The target was a DUF6265 domain-containing protein from Flavobacteriaceae, or possibly one domain of it.

Target sequence: MNRLFFLLIIISLSSCSKKQETQFDWLLGSWERTNDSQGSKTYEYWTKKSNTEYIGFGCTLKGKDTVFKEKMHLIKEKEQWVFKVIGVNEAPTFFPISSLTETSFTCKNPENEFPKQLNYSFDGKNLKATISDDNTKIPFIFKRK

Starting minibinder sequence: DETEEIIEALERLLRKIESGALTNVGLLEFYLERFEPYFSDVIGTGAHRPTRDPKVRKAFRLYRRLYRYVQEKEEQ

Every structure and binding outcome described here was computed, and none was measured.

The first mutant, H48Q, was predicted to leave binding about the same. In the binder's third helix, H48 had rested against target F68. Glutamine kept that contact and added a backbone hydrogen bond with target E70, but the extra bond brought no evident benefit. The starting design remained the current lead.

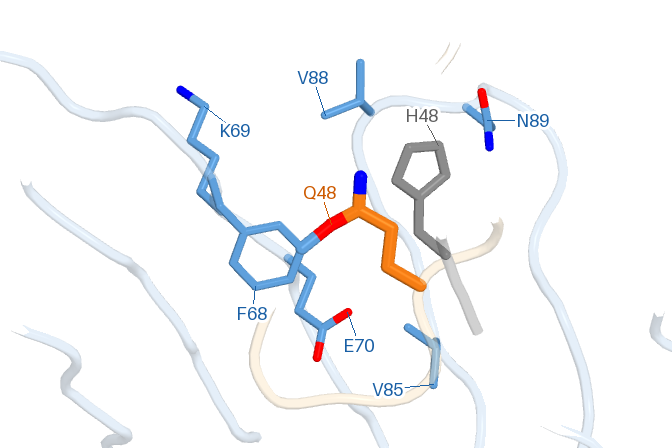
H48Q near target F68, E70 and V85, with the old side chain in gray, the new one in orange and target residues in blue. In every panel, a dashed line is a polar contact in that particular model; some don't hold up in repeat predictions, and the text doesn't count them.

F39Y+R52I was predicted to impair binding. Binder F39, in the second helix, had only grazed target I138, and R52, in the third, had been just as loosely associated with target V88. The mutant could not be placed reliably on the target. Such faint contacts did little to explain the setback, and neither the added hydroxyl nor the lost charge could be blamed alone. The pair was dropped.

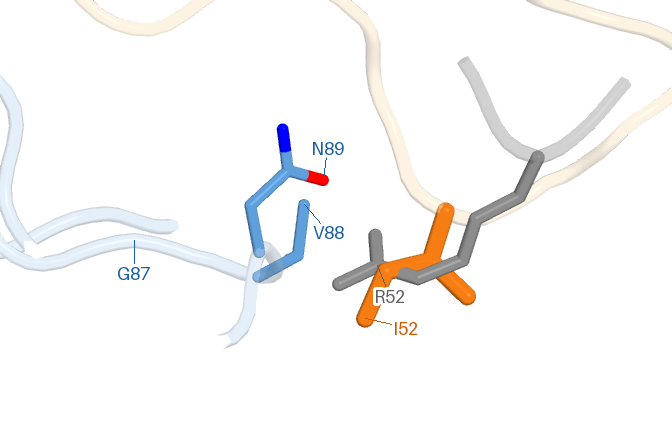
R52I beside target G87, V88 and N89.

Weaker binding was also predicted for E36L+Y63K. In the binder's second helix, E36 had formed a salt bridge with target R33 and lain against target P139, while Y63 in the fourth helix had leaned on target T136. Leucine cannot form a salt bridge, and lysine lacks the broad face of an aromatic ring, so either change might have mattered. No dependable bound structure emerged, and the current lead was unchanged.

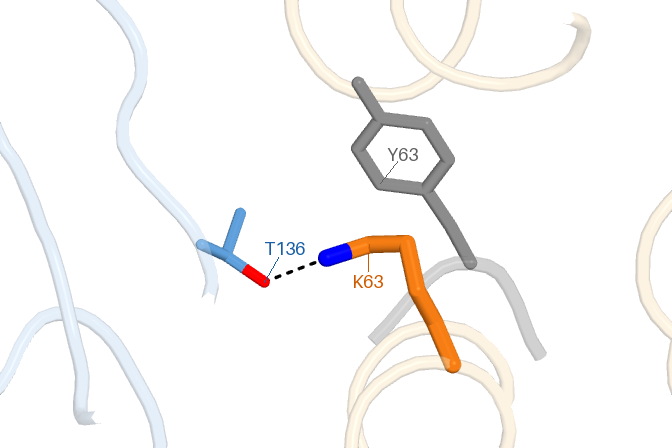
Y63K next to target T136.

A47R+H48Q was predicted to improve binding. Binder A47, in the loop between the second and third helices, had touched target F95. Arginine reached much farther, forming salt bridges with target E44 and E70, hydrogen bonding to target Y120 and laying its chain against target M72, F83, V85 and L118. Its charged tip and long nonpolar stem suited this mixture of acidic and hydrophobic groups. Binder Q48 now made hydrogen bonds with target T93 and the backbone of target G87 and A91, among others, although the bond from binder T45 to target E44 was lost.

Because H48Q alone had made little difference, the gain probably depended on the arginine, either by itself or together with the glutamine. Both mutations entered the current lead.

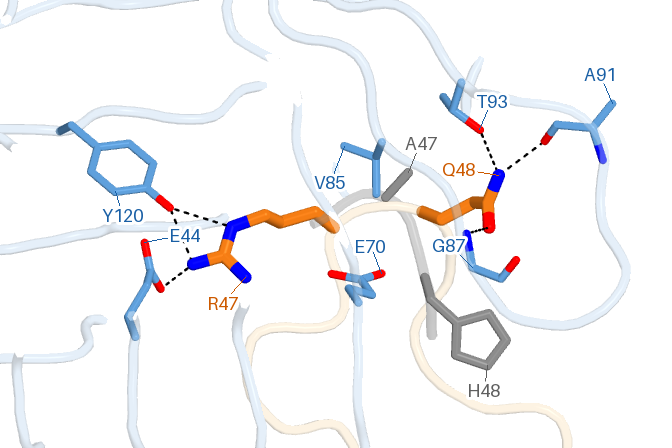
A47R+H48Q among target E44, E70, V85, T93 and Y120.

With R49F+R57M, predicted binding was essentially unchanged. Binder R49, in the third helix, gave up a salt bridge with target E90, and the phenylalanine instead settled against target E113 and F114, with a backbone hydrogen bond to the latter. In the fourth helix, M57 made no lasting contact where R57 had paired with target E113, but binder R61 took over that pairing. Gains and losses may have roughly cancelled, and neither mutation was kept.

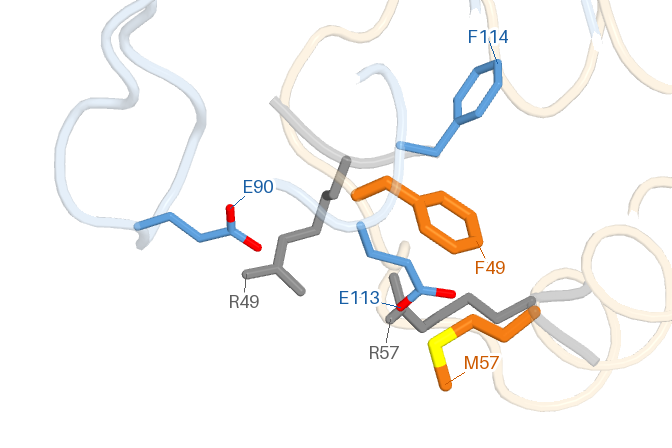
R49F+R57M with target E90, E113 and F114.

I43L was predicted to strengthen binding. Isoleucine in the binder's second helix had packed against target I138, whereas leucine only brushed it. Elsewhere, binder F60 gained a contact with target T136. Leucine is generally more comfortable in a helix and branches farther from the backbone, so it may have let the neighbouring residues settle better, though its own contacts did not account for the gain. This mutant became the current lead.

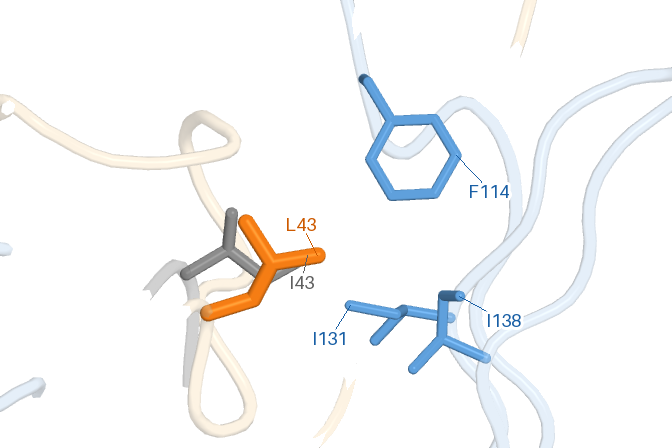
I43L near target F114, I131 and I138.

R47A+T51K brought a further predicted improvement in binding. Returning binder position 47 to alanine removed the arginine's salt bridges with target E44 and E70 and its broad hydrophobic contacts, leaving a small side chain against target F114. In the third helix, T51 had made no consistent contact, but the longer lysine reached target E90 and hydrogen bonded to target T93. The binder also shifted on the target: its E2 formed a salt bridge with target K62, and its D41 switched from that lysine to target R33.

The arginine's extensive network was therefore dispensable in this new arrangement. The gain could not be divided between the two mutations, and both were carried forward.

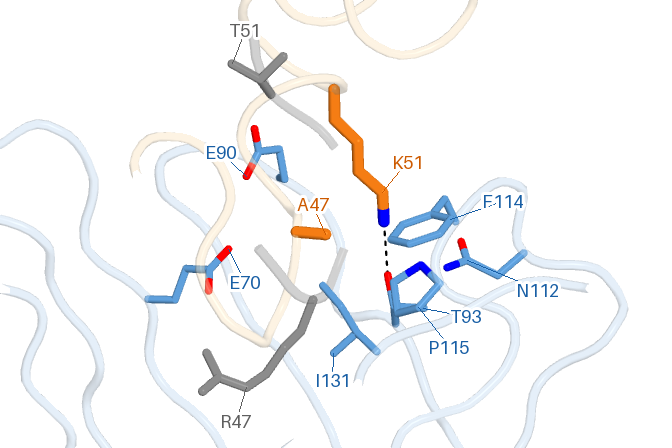
R47A+T51K with target E70, E90, T93 and F114.

The mutant I17V+S40G was predicted to improve binding. Position 17, in the binder's first helix, had no persistent target contact as either isoleucine or valine. Binder S40, in the second helix, had hydrogen bonded to target R33 and touched target F140, while glycine merely skimmed these and nearby residues. Around it, binder P37 gained a backbone hydrogen bond with target R33 and a contact with target S37, and binder D41 came to rest against target S40.

Removing the serine side chain may have allowed this helix to sit closer, although an indirect effect of I17V could not be excluded. The current lead took on both mutations.

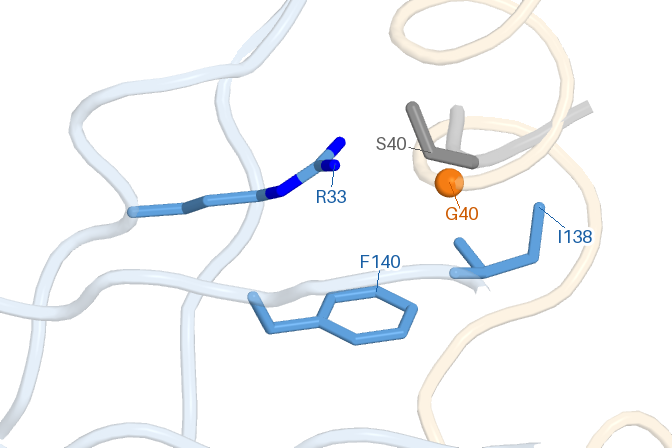
S40G beside target R33, I138 and F140.

L43Q+R64F was predicted to impair binding severely, and it yielded no trustworthy pose. Binder L43 had by now only slight contact with target F68 and E70. Binder R64, in the fourth helix, had formed salt bridges with target E113 and D133 while lying along target F114 and T136. Phenylalanine offers no charge to those acids, and a polar glutamine at 43 might have disturbed local packing. Their separate effects were unknown, and both were discarded.

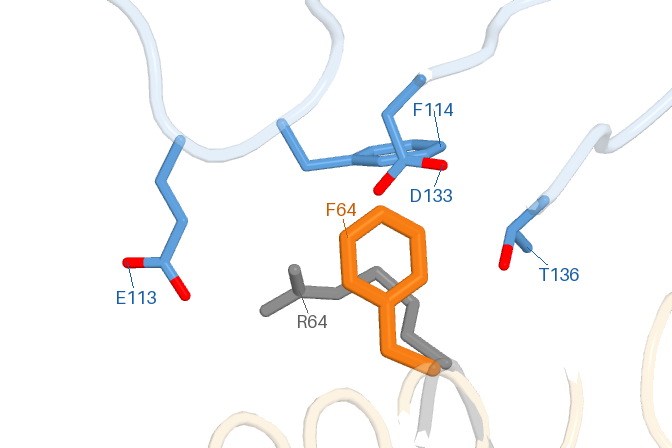
R64F overlaid on the earlier design's pose, with target E113, F114, D133 and T136.

A large loss of binding was likewise predicted for D41I+F60L. Binder D41 had made a salt bridge with target R33 and hydrogen bonds with target S37, despite lying close to the like charge of target D36. Isoleucine cannot supply those side-chain interactions. In the binder's fourth helix, F60 had covered target F114, T136 and I138, a patch that the smaller leucine might fill less well. With no reliable model of the mutant complex, either explanation remained possible, and the current lead stood.

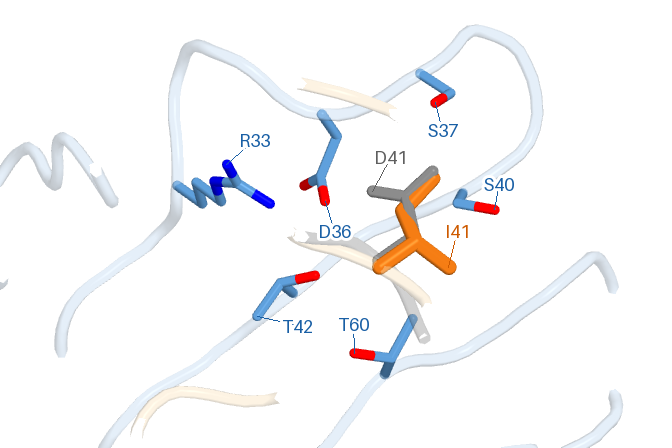
D41I among target R33, D36, S37, S40 and T60.

T45P was predicted to weaken binding sharply. From the loop after the binder's second helix, T45 had hydrogen bonded to target E44 and Y120, made a backbone hydrogen bond with target E70, and nestled against target Y120 and F140. Proline retained only the F140 contact. It has neither a hydroxyl nor a backbone NH, and it restricts the shape of a loop, so it probably dismantled an important polar anchor. Threonine was retained.

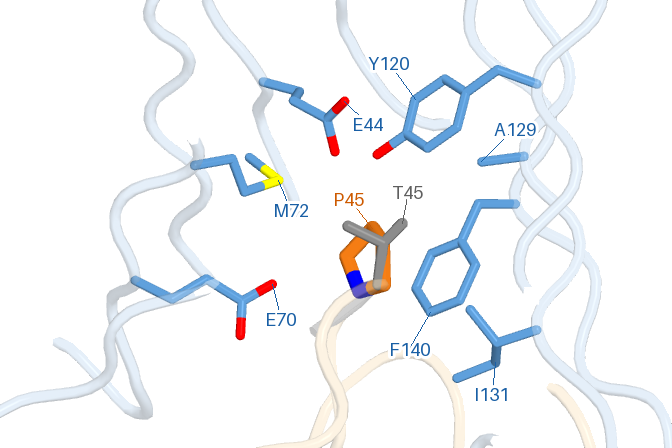
T45P with target E44, E70, Y120 and F140.

For Y67E, the prediction was improved binding. Tyrosine in the binder's fourth helix had made only glancing contact with target N135 and T136, whereas glutamate packed against T136. No new salt bridge appeared, so charge pairing with the target was not an evident cause. A flexible, helix-friendly side chain may simply have fitted this edge better than a bulky ring. The mutation joined the current lead.

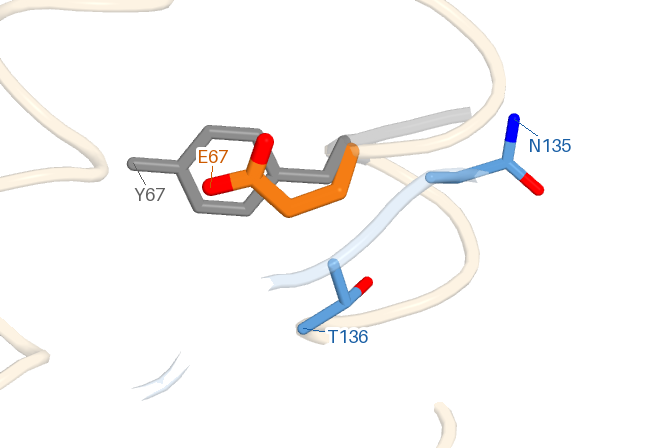
Y67E beside target N135 and T136.

P37Q was predicted to impair binding greatly. Proline in the binder's second helix had sat against target D36 and S37, with its backbone hydrogen bonded to target R33. The mutant had no convincing bound pose. Glutamine could in principle make the same backbone bond, which suggested that proline's compact shape or its constraint on the helix was what mattered. The mutation was not adopted.

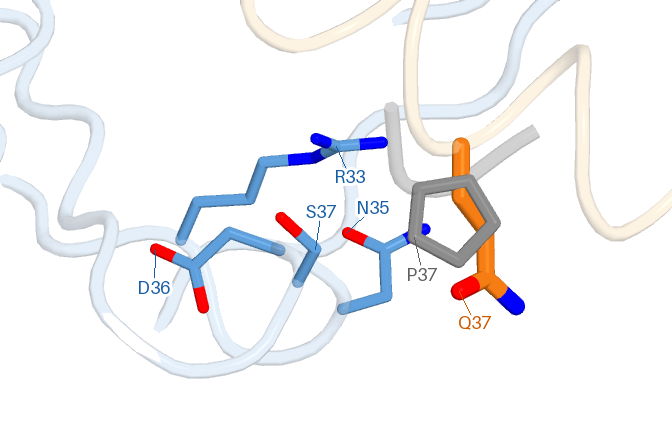
P37Q superimposed on the earlier design's pose, near target R33, N35, D36 and S37.

T45P, now made in the current lead carrying E67, was again predicted to cause a major loss of binding. As before, the binder's proline touched target F140 but lost the hydrogen bonds to target E44, E70 and Y120. The change in the fourth helix had evidently not made this loop anchor any less necessary, and T45 stayed.

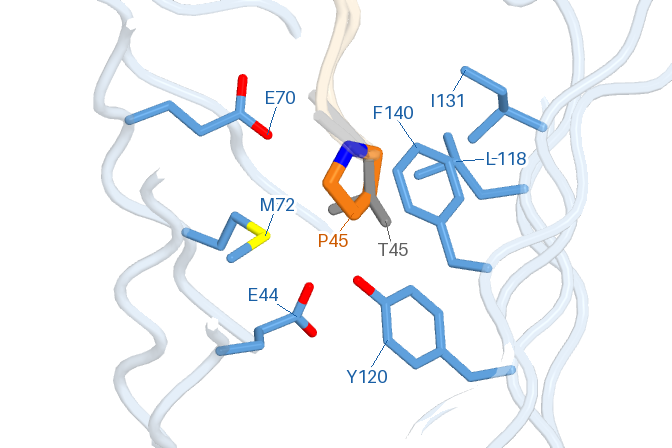
T45P amid target E44, E70, Y120 and F140.

Q71I was predicted to impair binding. Both glutamine and isoleucine, far along the binder's fourth helix, lay against target N135, so the contacts did not explain the difference. A branched hydrophobic side chain may have been a poorer neighbour for this polar target loop, or less suited to the helix. Glutamine was kept.

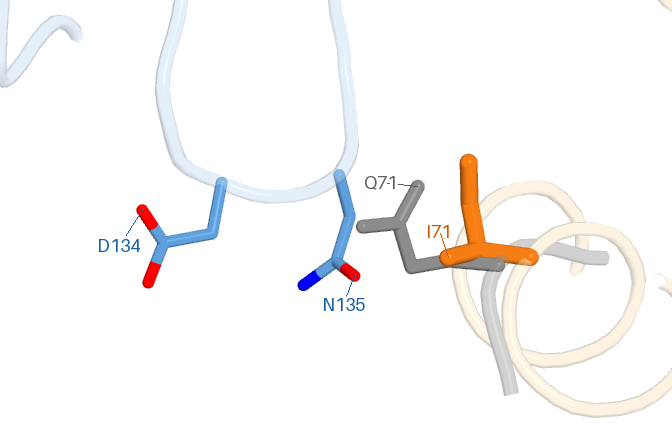
Q71I next to target D134 and N135.

Predicted binding fell steeply with E36I. Binder E36 no longer had its original salt bridge with target R33, and isoleucine preserved its contact with target P139. The visible loss was next door, where binder P37 stopped touching target D36. That seemed small for so large an effect, though isoleucine might have unsettled this part of the helix. The result was consistent with the earlier mutant containing E36L, in which a hydrophobic residue also replaced the glutamate. The current lead kept E36.

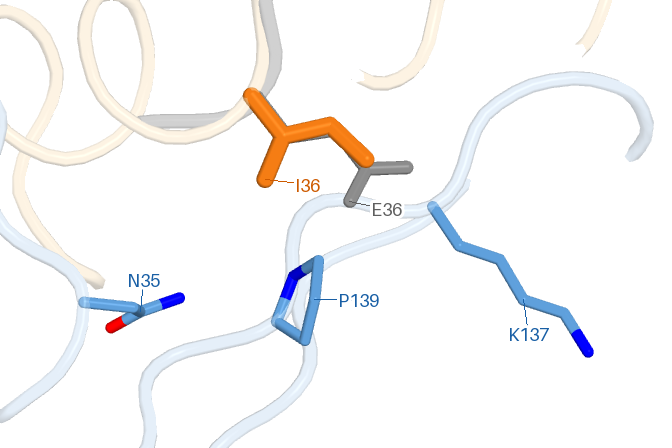
E36I near target N35, K137 and P139.

T45P+R64K was predicted to be strongly detrimental to binding, and its position on the target could not be established. The mutations altered both the binder loop that bonded to target E44, E70 and Y120 and the arginine that bridged target E113 and D133. Since T45P alone had been so damaging, this mutant revealed little about the lysine. It was set aside.

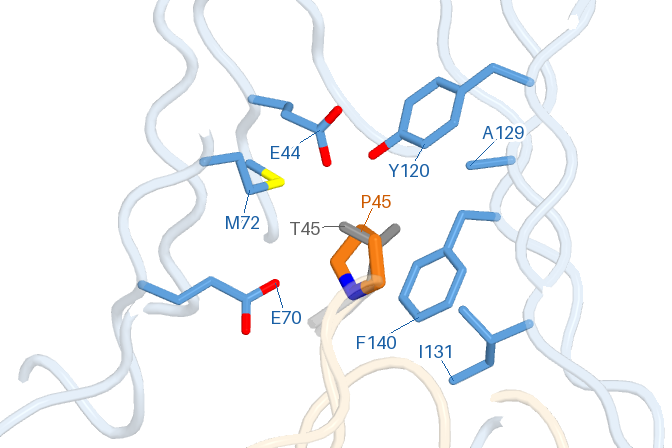
T45P with target E44, E70, M72, Y120 and F140.

On its own, R64K was predicted to impair binding, though less drastically. The binder's lysine kept the salt bridge with target D133 and the contact with target T136, but lost those with target E113 and F114. Positive charge alone thus seemed insufficient. Arginine's longer reach and broad, flat tip probably let it span both acids while resting on the aromatic ring, a reading that also fitted the earlier mutant containing R64F. Arginine remained in place.

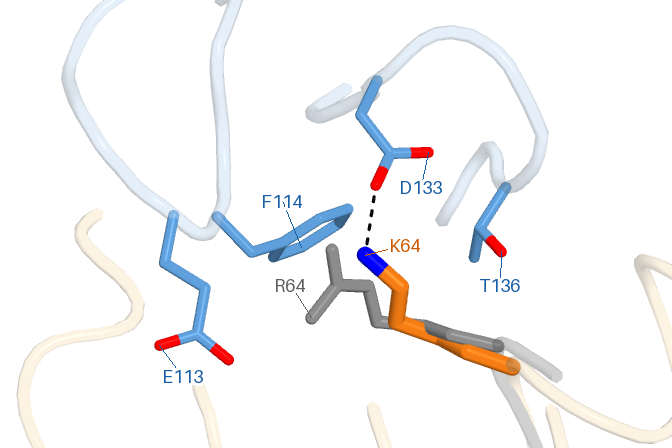
R64K with target E113, F114, D133 and T136.

P50L was predicted to impair binding substantially. Proline in the binder's third helix had no stable contact with the target in the current lead, yet the mutant gave no credible pose. Lost contacts could not explain this. The proline may instead have shaped the short stretch that presented binder Q48, R49, K51 and R52 to the target. The mutation was rejected.

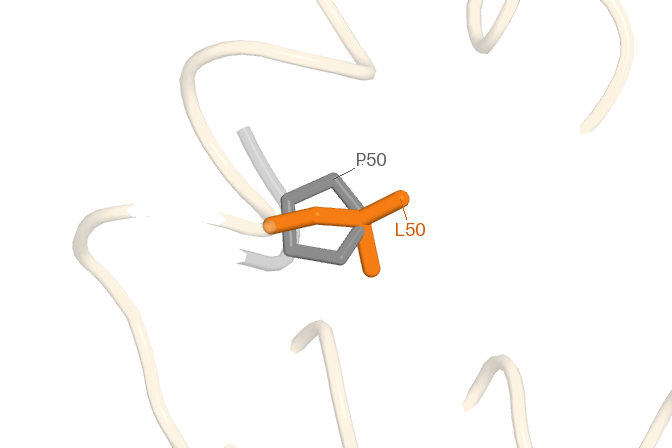
P50L laid onto the earlier design's pose, with no target residue near enough to be drawn.

The best design overall was the lead established by Y67E. It differed from the start by I17V+S40G+I43L+H48Q+T51K+Y67E, with position 47 back at its original alanine. It was predicted to bind far better than the starting design, and its interface was modelled with confidence.

Final minibinder sequence: DETEEIIEALERLLRKVESGALTNVGLLEFYLERFEPYFGDVLGTGAQRPKRDPKVRKAFRLYRRLERYVQEKEEQ

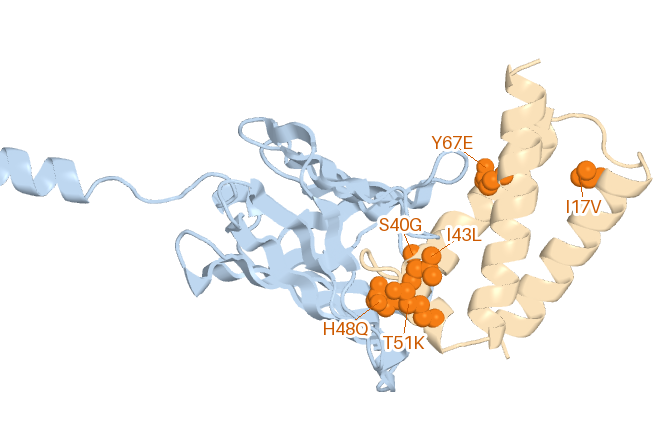
The whole final complex, with the target in pale blue, the binder in pale orange and side chains that differ from the start as orange spheres.

Against this target, the predictions favored a binder with threonine at 45, hydrogen bonding to target E44, E70 and Y120, and arginine at 64, spanning target E113 and D133. They also favored proline at 37 against the target's D36 and S37, glutamate at 36 beside target P139, and leucine over isoleucine at 43. Polar residues did better at binder positions 67 and 71, along the target's N135 and T136. Support was less direct, coming from paired mutations, for glycine at 40, aspartate at 41 facing target R33, lysine at 51 reaching target E90 and T93, and phenylalanine at 60 over target F114, T136 and I138. Position 47 accommodated arginine or alanine, depending on the surrounding sequence and pose.

The predictions argued against proline at binder position 45, isoleucine at 36 or 71, even the conservative lysine at 64, and giving up the prolines at 37 and 50, although the latter made no steady contact with the target.